Tuning a minibinder against a winged helix-turn-helix regulator

The starting design is a helical minibinder of 67 residues that lays its second and third helices against a mostly helical patch of its target, a winged helix-turn-helix transcriptional regulator from Sphingobacterium alkalisoli. Every structure and outcome here reflects a computed view of the interface, not a laboratory measurement.

Target sequence, possibly one domain of the protein: MALYLTRSKTSTIIKEGDKEGNSFSINQQAILKAITVNPRITLPELSAIVGINESNIQKNVKKLRDVGKISRVGPARGGYWKIID

Starting binder sequence: DEAREMFDEMKRKAKRMIERLDPEFREILRFLLRKAEAILEDNPEEALRAIKTVMKMIEKLLEEEEQ

Co-folded model of the target and the binder:
């Protein structure tokens, strides 16, 4: 019965990150999902979606990069983000 | 007030548009929409910017599916 989750409360927002075995923050989850939709997304666009300034976006992107969750493919200008599983 | 009403209007439109996406994108865009709404109470201007950006992403995806 552990497979059956009956706690249908509104905290499902965080649940989508659980299954990957890492405790990604909601902001980091939003970054990953935005990259999935638009691999060429810019830092200003991420800042707008996530609702934090660009400096904090850069910190979160760096953390995701450092743990090996995303990588930069191609040059700083004209490249794209790749999600690594 | 007025910011809440603007957000709710955009949210209704976004929800209709999300249903037109391929299933794999629907859950992603619903997540991003919920994230934008969570900002609304504390920072309405940021919430409006967030949902506008989400709307642009949805529109771009729909254009690509049309082609």
């Amino acid at each position: 019965m552990a497979l059956y989750l009956t706690r249908s409360k509104t905290s499902t927002i965080i649940k989508e990150g659980d299954k990957e075995g890492n405790s990604f923050s909601i902001n980091q989850q939003a970054i990953l999902k935005a990259i999935t939709v638009n691999p060429r997304i810019t830092l200003p666009e991420l800042s707008a979606i996530v609702g934090i300034n660009e400096s904090n976006i850069q910190k979160n992107v760096k953390k995701l990069r450092d743990v090996g969750k995303i990588s930069r493919v191609g040059p700083a200008r004209g490249g794209y983000w790749k999600i690594i599983d | 007030d007025e910011a809440r009403e603007m957000f709710d209007e955009m949210k209704r439109k976004a929800k209709r548009m999300i249903e037109r996406l391929d299933p794999e994108f629907r859950e992603i865009l619903r997540f991003l929409l919920r994230k934008a709404e969570a900002i609304l109470e504390d920072n309405p201007e940021e919430a409006l910017r967030a949902i506008k950006t989400v709307m642009k992403m949805i529109e771009k995806l729909l254009e690509e599916e049309e082609q």

On binder helix 2, I28 rests against target K33, T36 and V37, F31 covers target Q29, A30 and K33, and L32 meets target A30. Binder K35 lies along target I26, N27 and A30, forming hydrogen bonds to target N27 and the backbone of target V50. On helix 3, binder E46 touches target G51, while binder A50 and T53 lean on target I49. Binder M57 spans target A34, V37 and I49, and binder L61 also reaches target V37.

Each variant is made from, and compared with, the best design so far, called the incumbent. Substitutions are always in the binder.

The first variant changes I to E at position 39, where the helix 2 isoleucine only grazes target I49, V50 and G51. The substitution is predicted to be harmless, and the starting design stays. The glutamate finds no lasting partner, suggesting that the light hydrophobic contact it replaces contributes little.

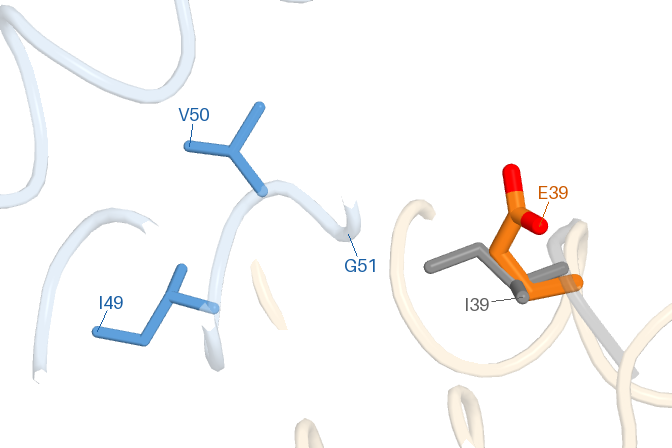
I to E at position 39, with the old side chain in gray, the new one in orange, and target I49, V50 and G51 in blue. The close-ups each come from a single predicted structure, whose polar contacts are dashed; only those that persist from model to model count as bonds in the text.

Next comes T to V at position 53, on helix 3, where threonine sits against target I49. This is predicted to improve binding, and the variant becomes the incumbent. Valine contacts target E45 as well as I49, and binder K56 gains a salt bridge to target E45, although binder K35 loses its hydrogen bond to target N27. Replacing a hydroxyl with a methyl may suit the neighboring isoleucine, at least in this background.

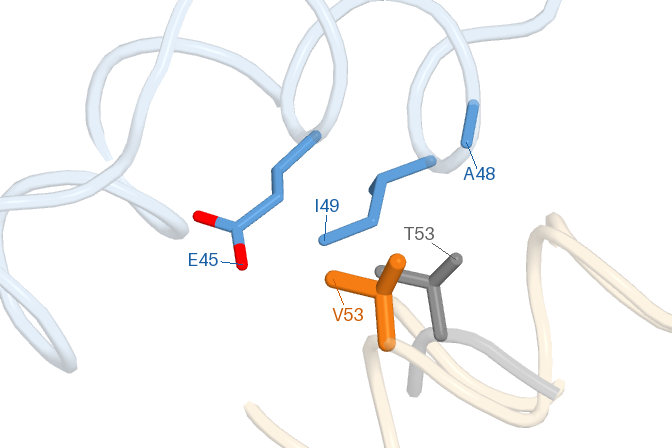
T to V at position 53, beside target E45, A48 and I49.

On helix 2, F to W at position 31 enlarges a ring that now covers target A30 and K33. The change is computed to be favorable and is carried forward. Tryptophan keeps both contacts and reaches target Q29, probably because its broader face covers more of the small alanine and the long side chains around it.

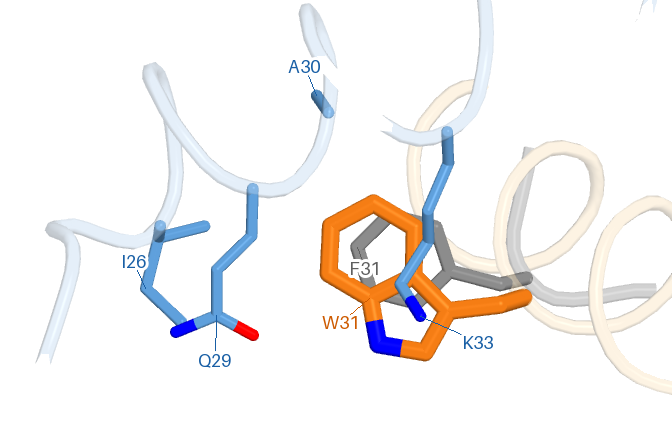
F to W at position 31, with target I26, Q29, A30 and K33.

A combined variant makes K to E at position 13, W to F at position 31 and A to S at position 50. Beforehand, K13 on helix 1 has no stable target contact, W31 covers target Q29, A30 and K33, and A50 skims target A48 and I49. The set is predicted to be harmful and is dropped. Serine forms a hydrogen bond to the backbone of target A48, E13 stays unengaged, and phenylalanine touches the same residues as tryptophan. The smaller ring is a reasonable suspect given the previous variant, but its effect is not isolated here.

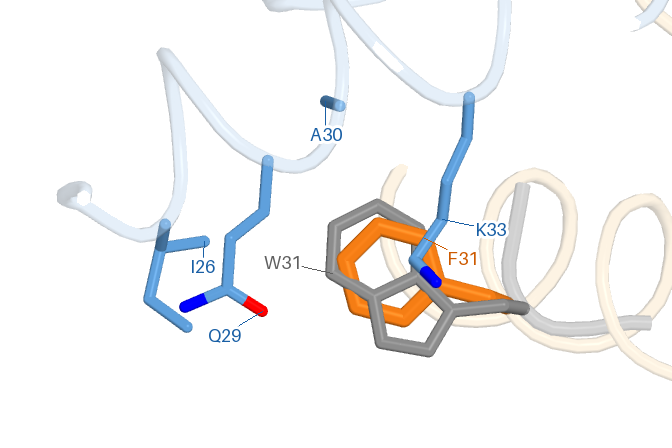
W to F at position 31, with target I26, Q29, A30 and K33.

E to D at position 27 shortens an acidic helix 2 residue with no regular partner on the target. Predicted binding is essentially unchanged, so the incumbent stands. Aspartate keeps the charge and likewise makes no lasting contact, which probably explains the indifference.

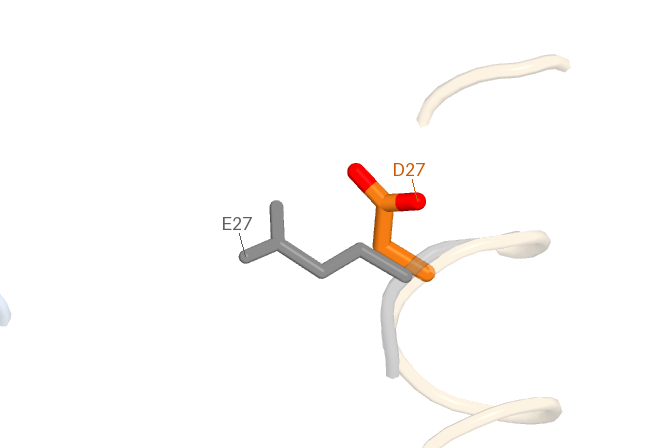
E to D at position 27, with no target residue near enough to draw.

The next variant combines E to R at position 37, A to R at position 38 and A to S at position 50. The first two sites, on helix 2, do not engage the target, and A50 only brushes target A48 and I49. Together they are predicted to be helpful, and all three enter the incumbent. Serine now forms hydrogen bonds to the backbone of target A48 and I49, and binder E46 settles against target G51. Neither arginine makes a stable contact. A small hydroxyl plausibly suits exposed backbone near the end of a target helix, but the same serine was also in a losing set, and the added positive charge may matter too.

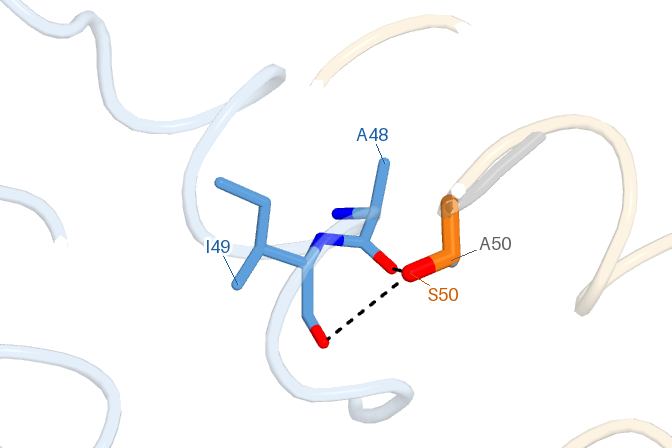
A to S at position 50 near target A48 and I49, with the old binder laid onto the new pose.

Four substitutions then arrive together: I to V at position 28, L to F at position 29, E to M at position 46 and M to Y at position 57. In the incumbent, I28 touches target K33, T36 and V37, L29 meets target V37, E46 meets target G51, and M57 spans target A34, V37 and I49. The combination is predicted to impair binding severely and is discarded. Valine loses target T36, phenylalanine keeps target V37, and M46 touches target A48 and G51. Tyrosine leaves the methionine's hydrophobic partners to lie against target N38 and I41, with hydrogen bonds to target N38 and E45. Binder F25 and L61 both lose target V37. Thinner coverage around that valine may outweigh new contacts made by binder K35, I39 and K60, though no single substitution can be blamed.

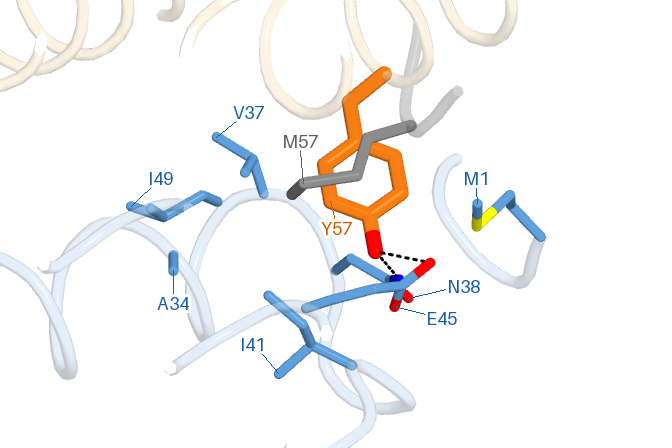
M to Y at position 57, among target residues including A34, V37, N38, I41, E45 and I49.

R to G at position 30 removes a helix 2 side chain that has no persistent target contact. The result is computed to be neutral, and the glycine is not adopted. It makes no contact either, while binder K35 gains target A30 and binder M57 loses target A34. Glycine often destabilizes helices, but no net cost shows here.

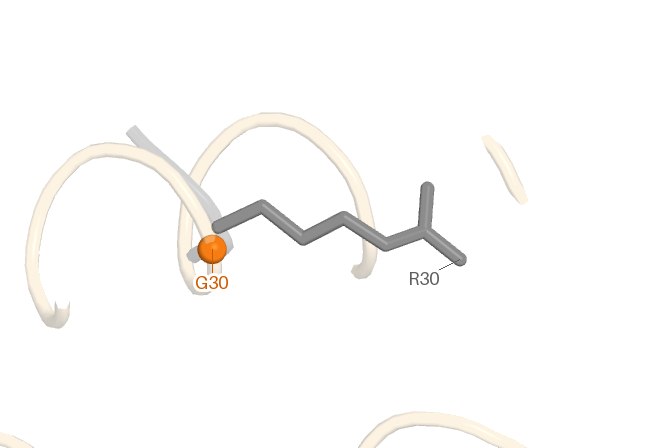
R to G at position 30, with no target residue within drawing range.

L to F at position 29 is now tried alone, replacing a leucine that rests on target V37. It is predicted to be harmless but brings no gain, so leucine stays. The ring keeps that contact, binder M57 trades target A34 for N38, and binder L61 loses target V37. This substitution alone therefore seems insufficient to explain the large loss of the four-part variant.

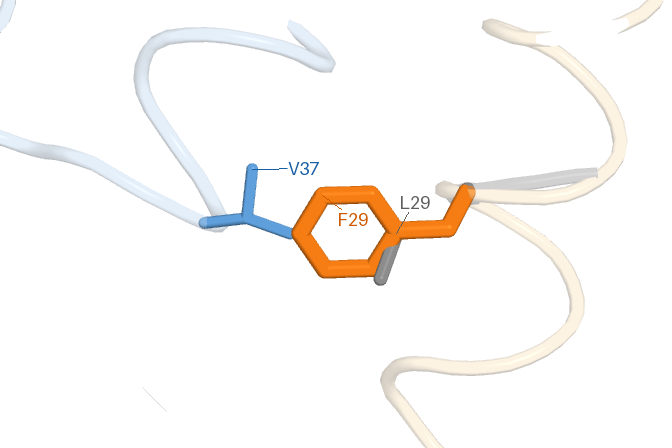
L to F at position 29, next to target V37.

L to R at position 32 replaces a helix 2 leucine in light contact with target A30, K33, A34 and I49. This is computed to be strongly unfavorable and is rejected. The binder can no longer be placed reliably, so there are no new contacts to read. The leucine faces a largely nonpolar patch, where a long, charged side chain probably finds neither room nor water. Light contact does not guarantee that a position is free to change.

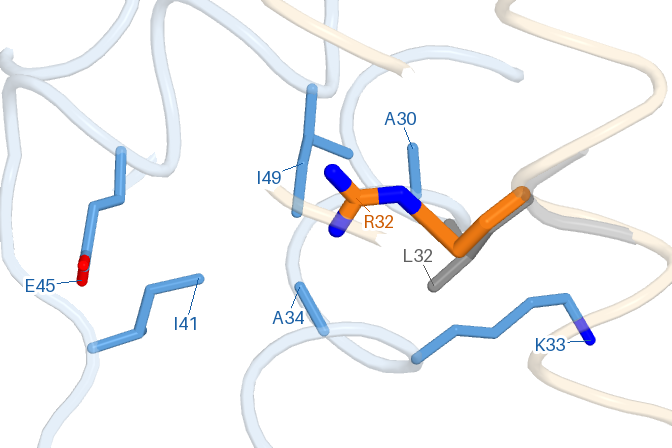
L to R at position 32, laid onto the earlier design's pose, with target A30, K33, A34, I41, E45 and I49.

V to T at position 53 restores the original residue where valine touches target E45 and I49. The reversal is predicted to be harmless, and the incumbent keeps valine. Threonine holds both contacts and binder S50 gains packing against target I49, while the salt bridge from binder K56 disappears and binder M57 loses target A34. Valine's earlier advantage thus seems to depend on context, with the nearby serine perhaps compensating now.

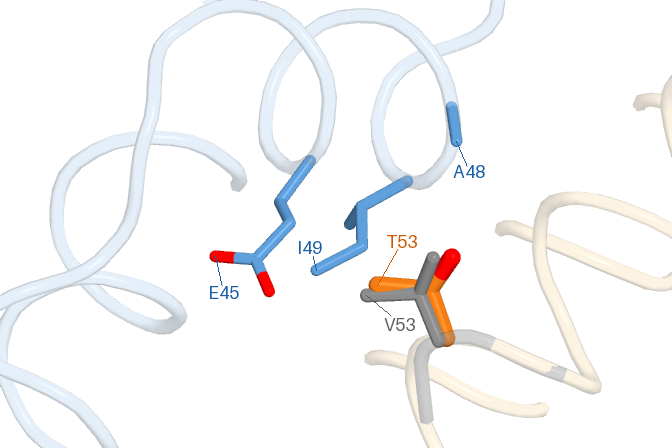
V to T at position 53, beside target E45, A48 and I49.

L to W at position 29 puts a still larger ring where leucine meets target V37. The substitution is predicted to impair binding and is left behind. Tryptophan still touches that valine, but binder M57 loses target A34 and V37, and binder K56 loses its salt bridge, despite new contacts from binder F25, V53 and V54. Since phenylalanine is tolerated, the likely problem is excess bulk that shifts helix 3.

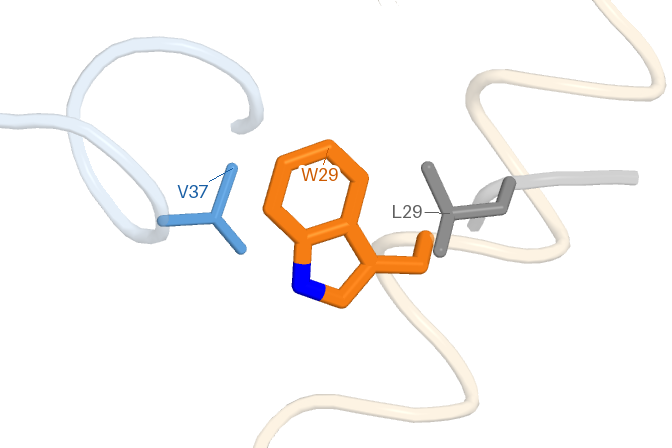
L to W at position 29, next to target V37.

Another variant makes I to V at position 28, I to V at position 39 and E to V at position 64. I28 lies against target K33, T36 and V37, I39 grazes target A48 through G51, and E64 on helix 3 is unengaged. The trio is predicted to be very harmful, and the incumbent stands. V28 again loses target T36, the other new valines have no stable contact, and binder K35 moves from target I26 to A30. Shortening position 28 is the leading suspect, since it recurs in two large losses and position 39 tolerates glutamate, but it has not been tested alone.

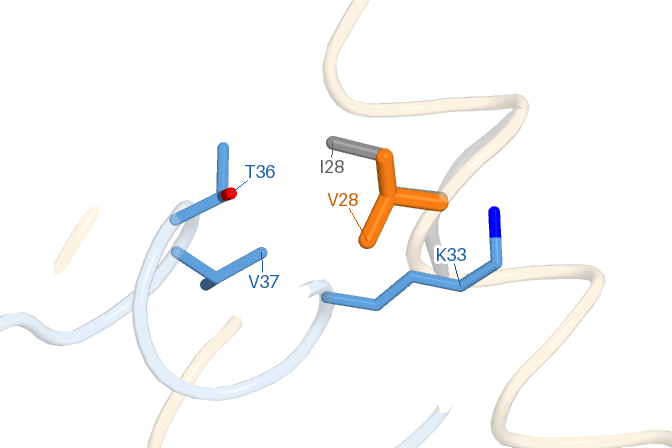
I to V at position 28, with target K33, T36 and V37.

The following set is D to S at position 1, E to D at position 27, R to G at position 30 and E to S at position 46. Of the old residues, only E46 has a regular partner, target G51. This variant is computed to be favorable and takes over as incumbent. S46 merely skims target A48 and G51, and the other three remain unengaged. Binder L32 closes onto target A30 and binder S50 onto target I49, while binder M57 loses target A34. The changes at 27 and 30 were each neutral alone, which points to a new serine or a joint effect, but the contacts do not settle the cause.

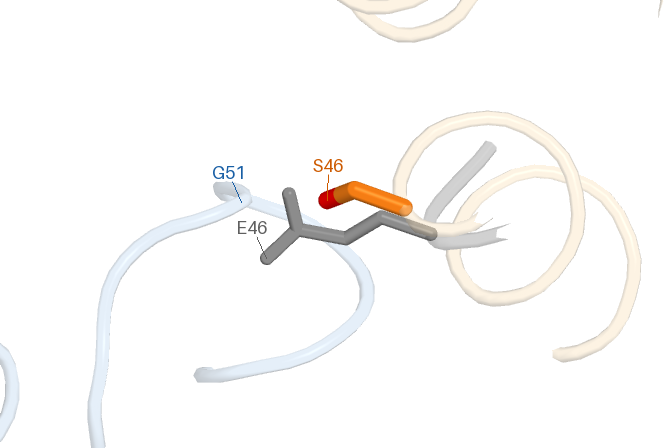
E to S at position 46, near target G51.

E to A at position 65 removes a charge near the end of helix 3, where glutamate has no lasting target contact. Binding is predicted to stay much the same, and the change is not kept. Alanine makes no contact either, as expected for a site outside the interface.

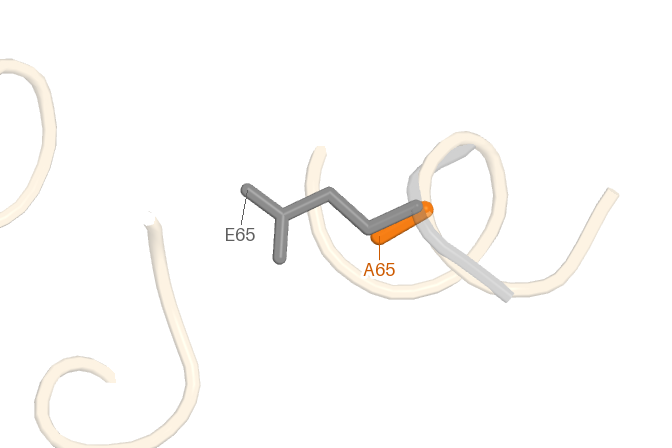
E to A at position 65, with no target residue close enough to show.

Then come E to R at position 24, A to G at position 47 and V to T at position 54. Only V54 reaches the target, brushing its I49. The group is computed to be neutral, leaving the incumbent in place. Threonine keeps that light touch, and the other two stay unengaged. Binder K35 swaps its hydrogen bond from target V50 to N27 and loses target I26, binder L32 loses target A30, and binder I39 gains target V50 and G51. These shifts may roughly cancel.

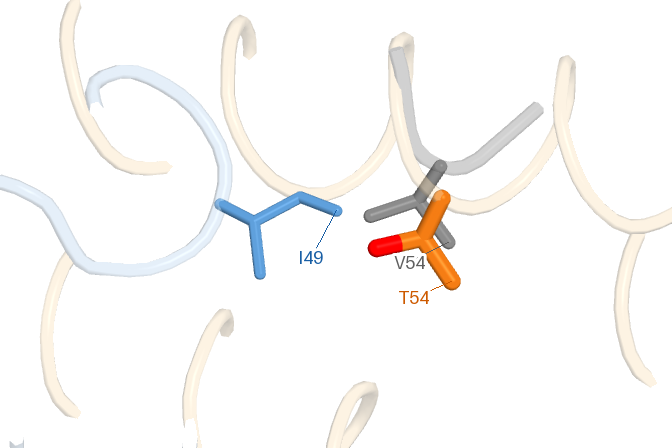
V to T at position 54 within the combined variant, beside target I49.

Taken alone, V to T at position 54 alters the same glancing contact with target I49. It too is predicted to be harmless and is not carried forward. Threonine still only brushes that residue, while binder K35 gains a hydrogen bond to target N27 and binder V53 reaches target A48. Extra contacts evidently need not make a better design.

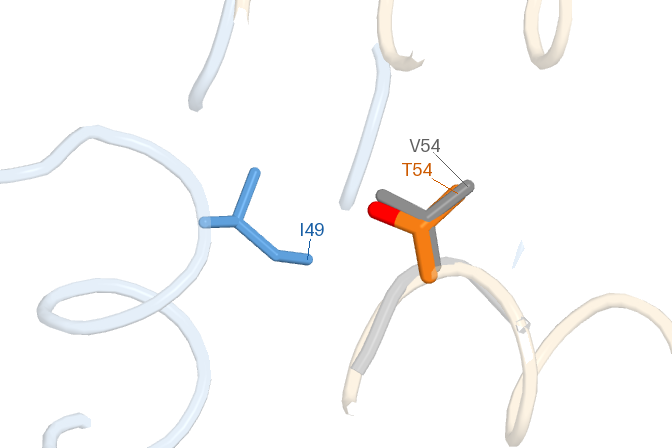
V to T at position 54 on its own, beside target I49.

A further variant joins L to K at position 29, I to F at position 39 and L to F at position 61. Both leucines rest on target V37, and I39 grazes target I49, V50 and G51. The set is predicted to impair binding greatly and is rejected. No trustworthy pose emerges, so any explanation is tentative: lysine brings charge beside a hydrophobic contact, and either new ring could crowd the interface.

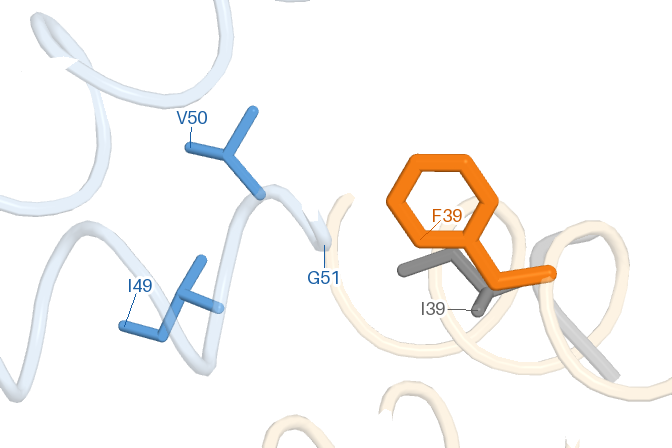
I to F at position 39, laid onto the earlier design's pose, with target I49, V50 and G51.

The best design overall is the incumbent that gained serines at positions 1 and 46: SEAREMFDEMKRKAKRMIERLDPEFRDILGWLLRKARRILEDNPESALRSIKVVMKMIEKLLEEEEQ

It differs from the start by carrying S1, D27, G30, W31, R37, R38, S46, S50 and V53. Together these are predicted to improve binding greatly, and the interface is modelled with confidence.

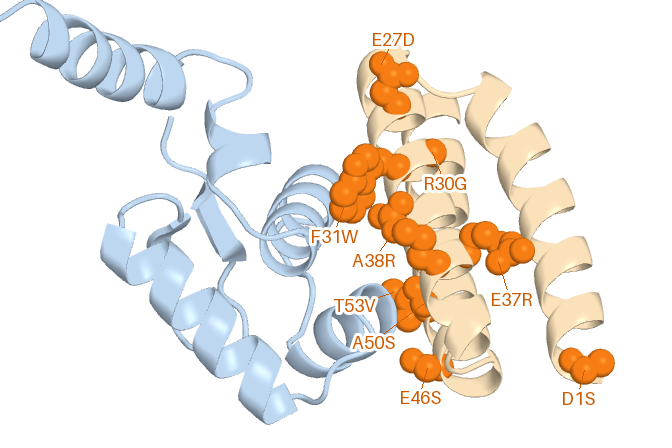
The whole final complex, with the target in pale blue, the binder in pale orange and the side chains that differ from the start as orange spheres.

Against this target, the predictions favor a binder that covers target A30, V37 and I49, and the stem of target K33, with well-fitted nonpolar side chains. On binder helix 2, that means tryptophan at 31, leucine at 32, leucine or phenylalanine at 29, and probably the full length of isoleucine at 28. Binder F25, M57 and L61 complete the cluster around target V37, and valine at 53 sits on target I49, although threonine serves about as well in a later background. Polar contacts border this core, with binder K35 and S50 bonding to target backbone at V50 and I49 and binder K56 pairing with target E45, though none is shown to be essential alone.

The predictions disfavor arginine at binder position 32 and tryptophan at 29. With less certainty about the cause, they also disfavor combinations that shorten 28, put tyrosine at 57, or join lysine at 29 with rings at 39 and 61. Binder positions 27, 30, 54 and 65 tolerate the substitutions tried, so there appears to be more freedom outside the hydrophobic core than within it.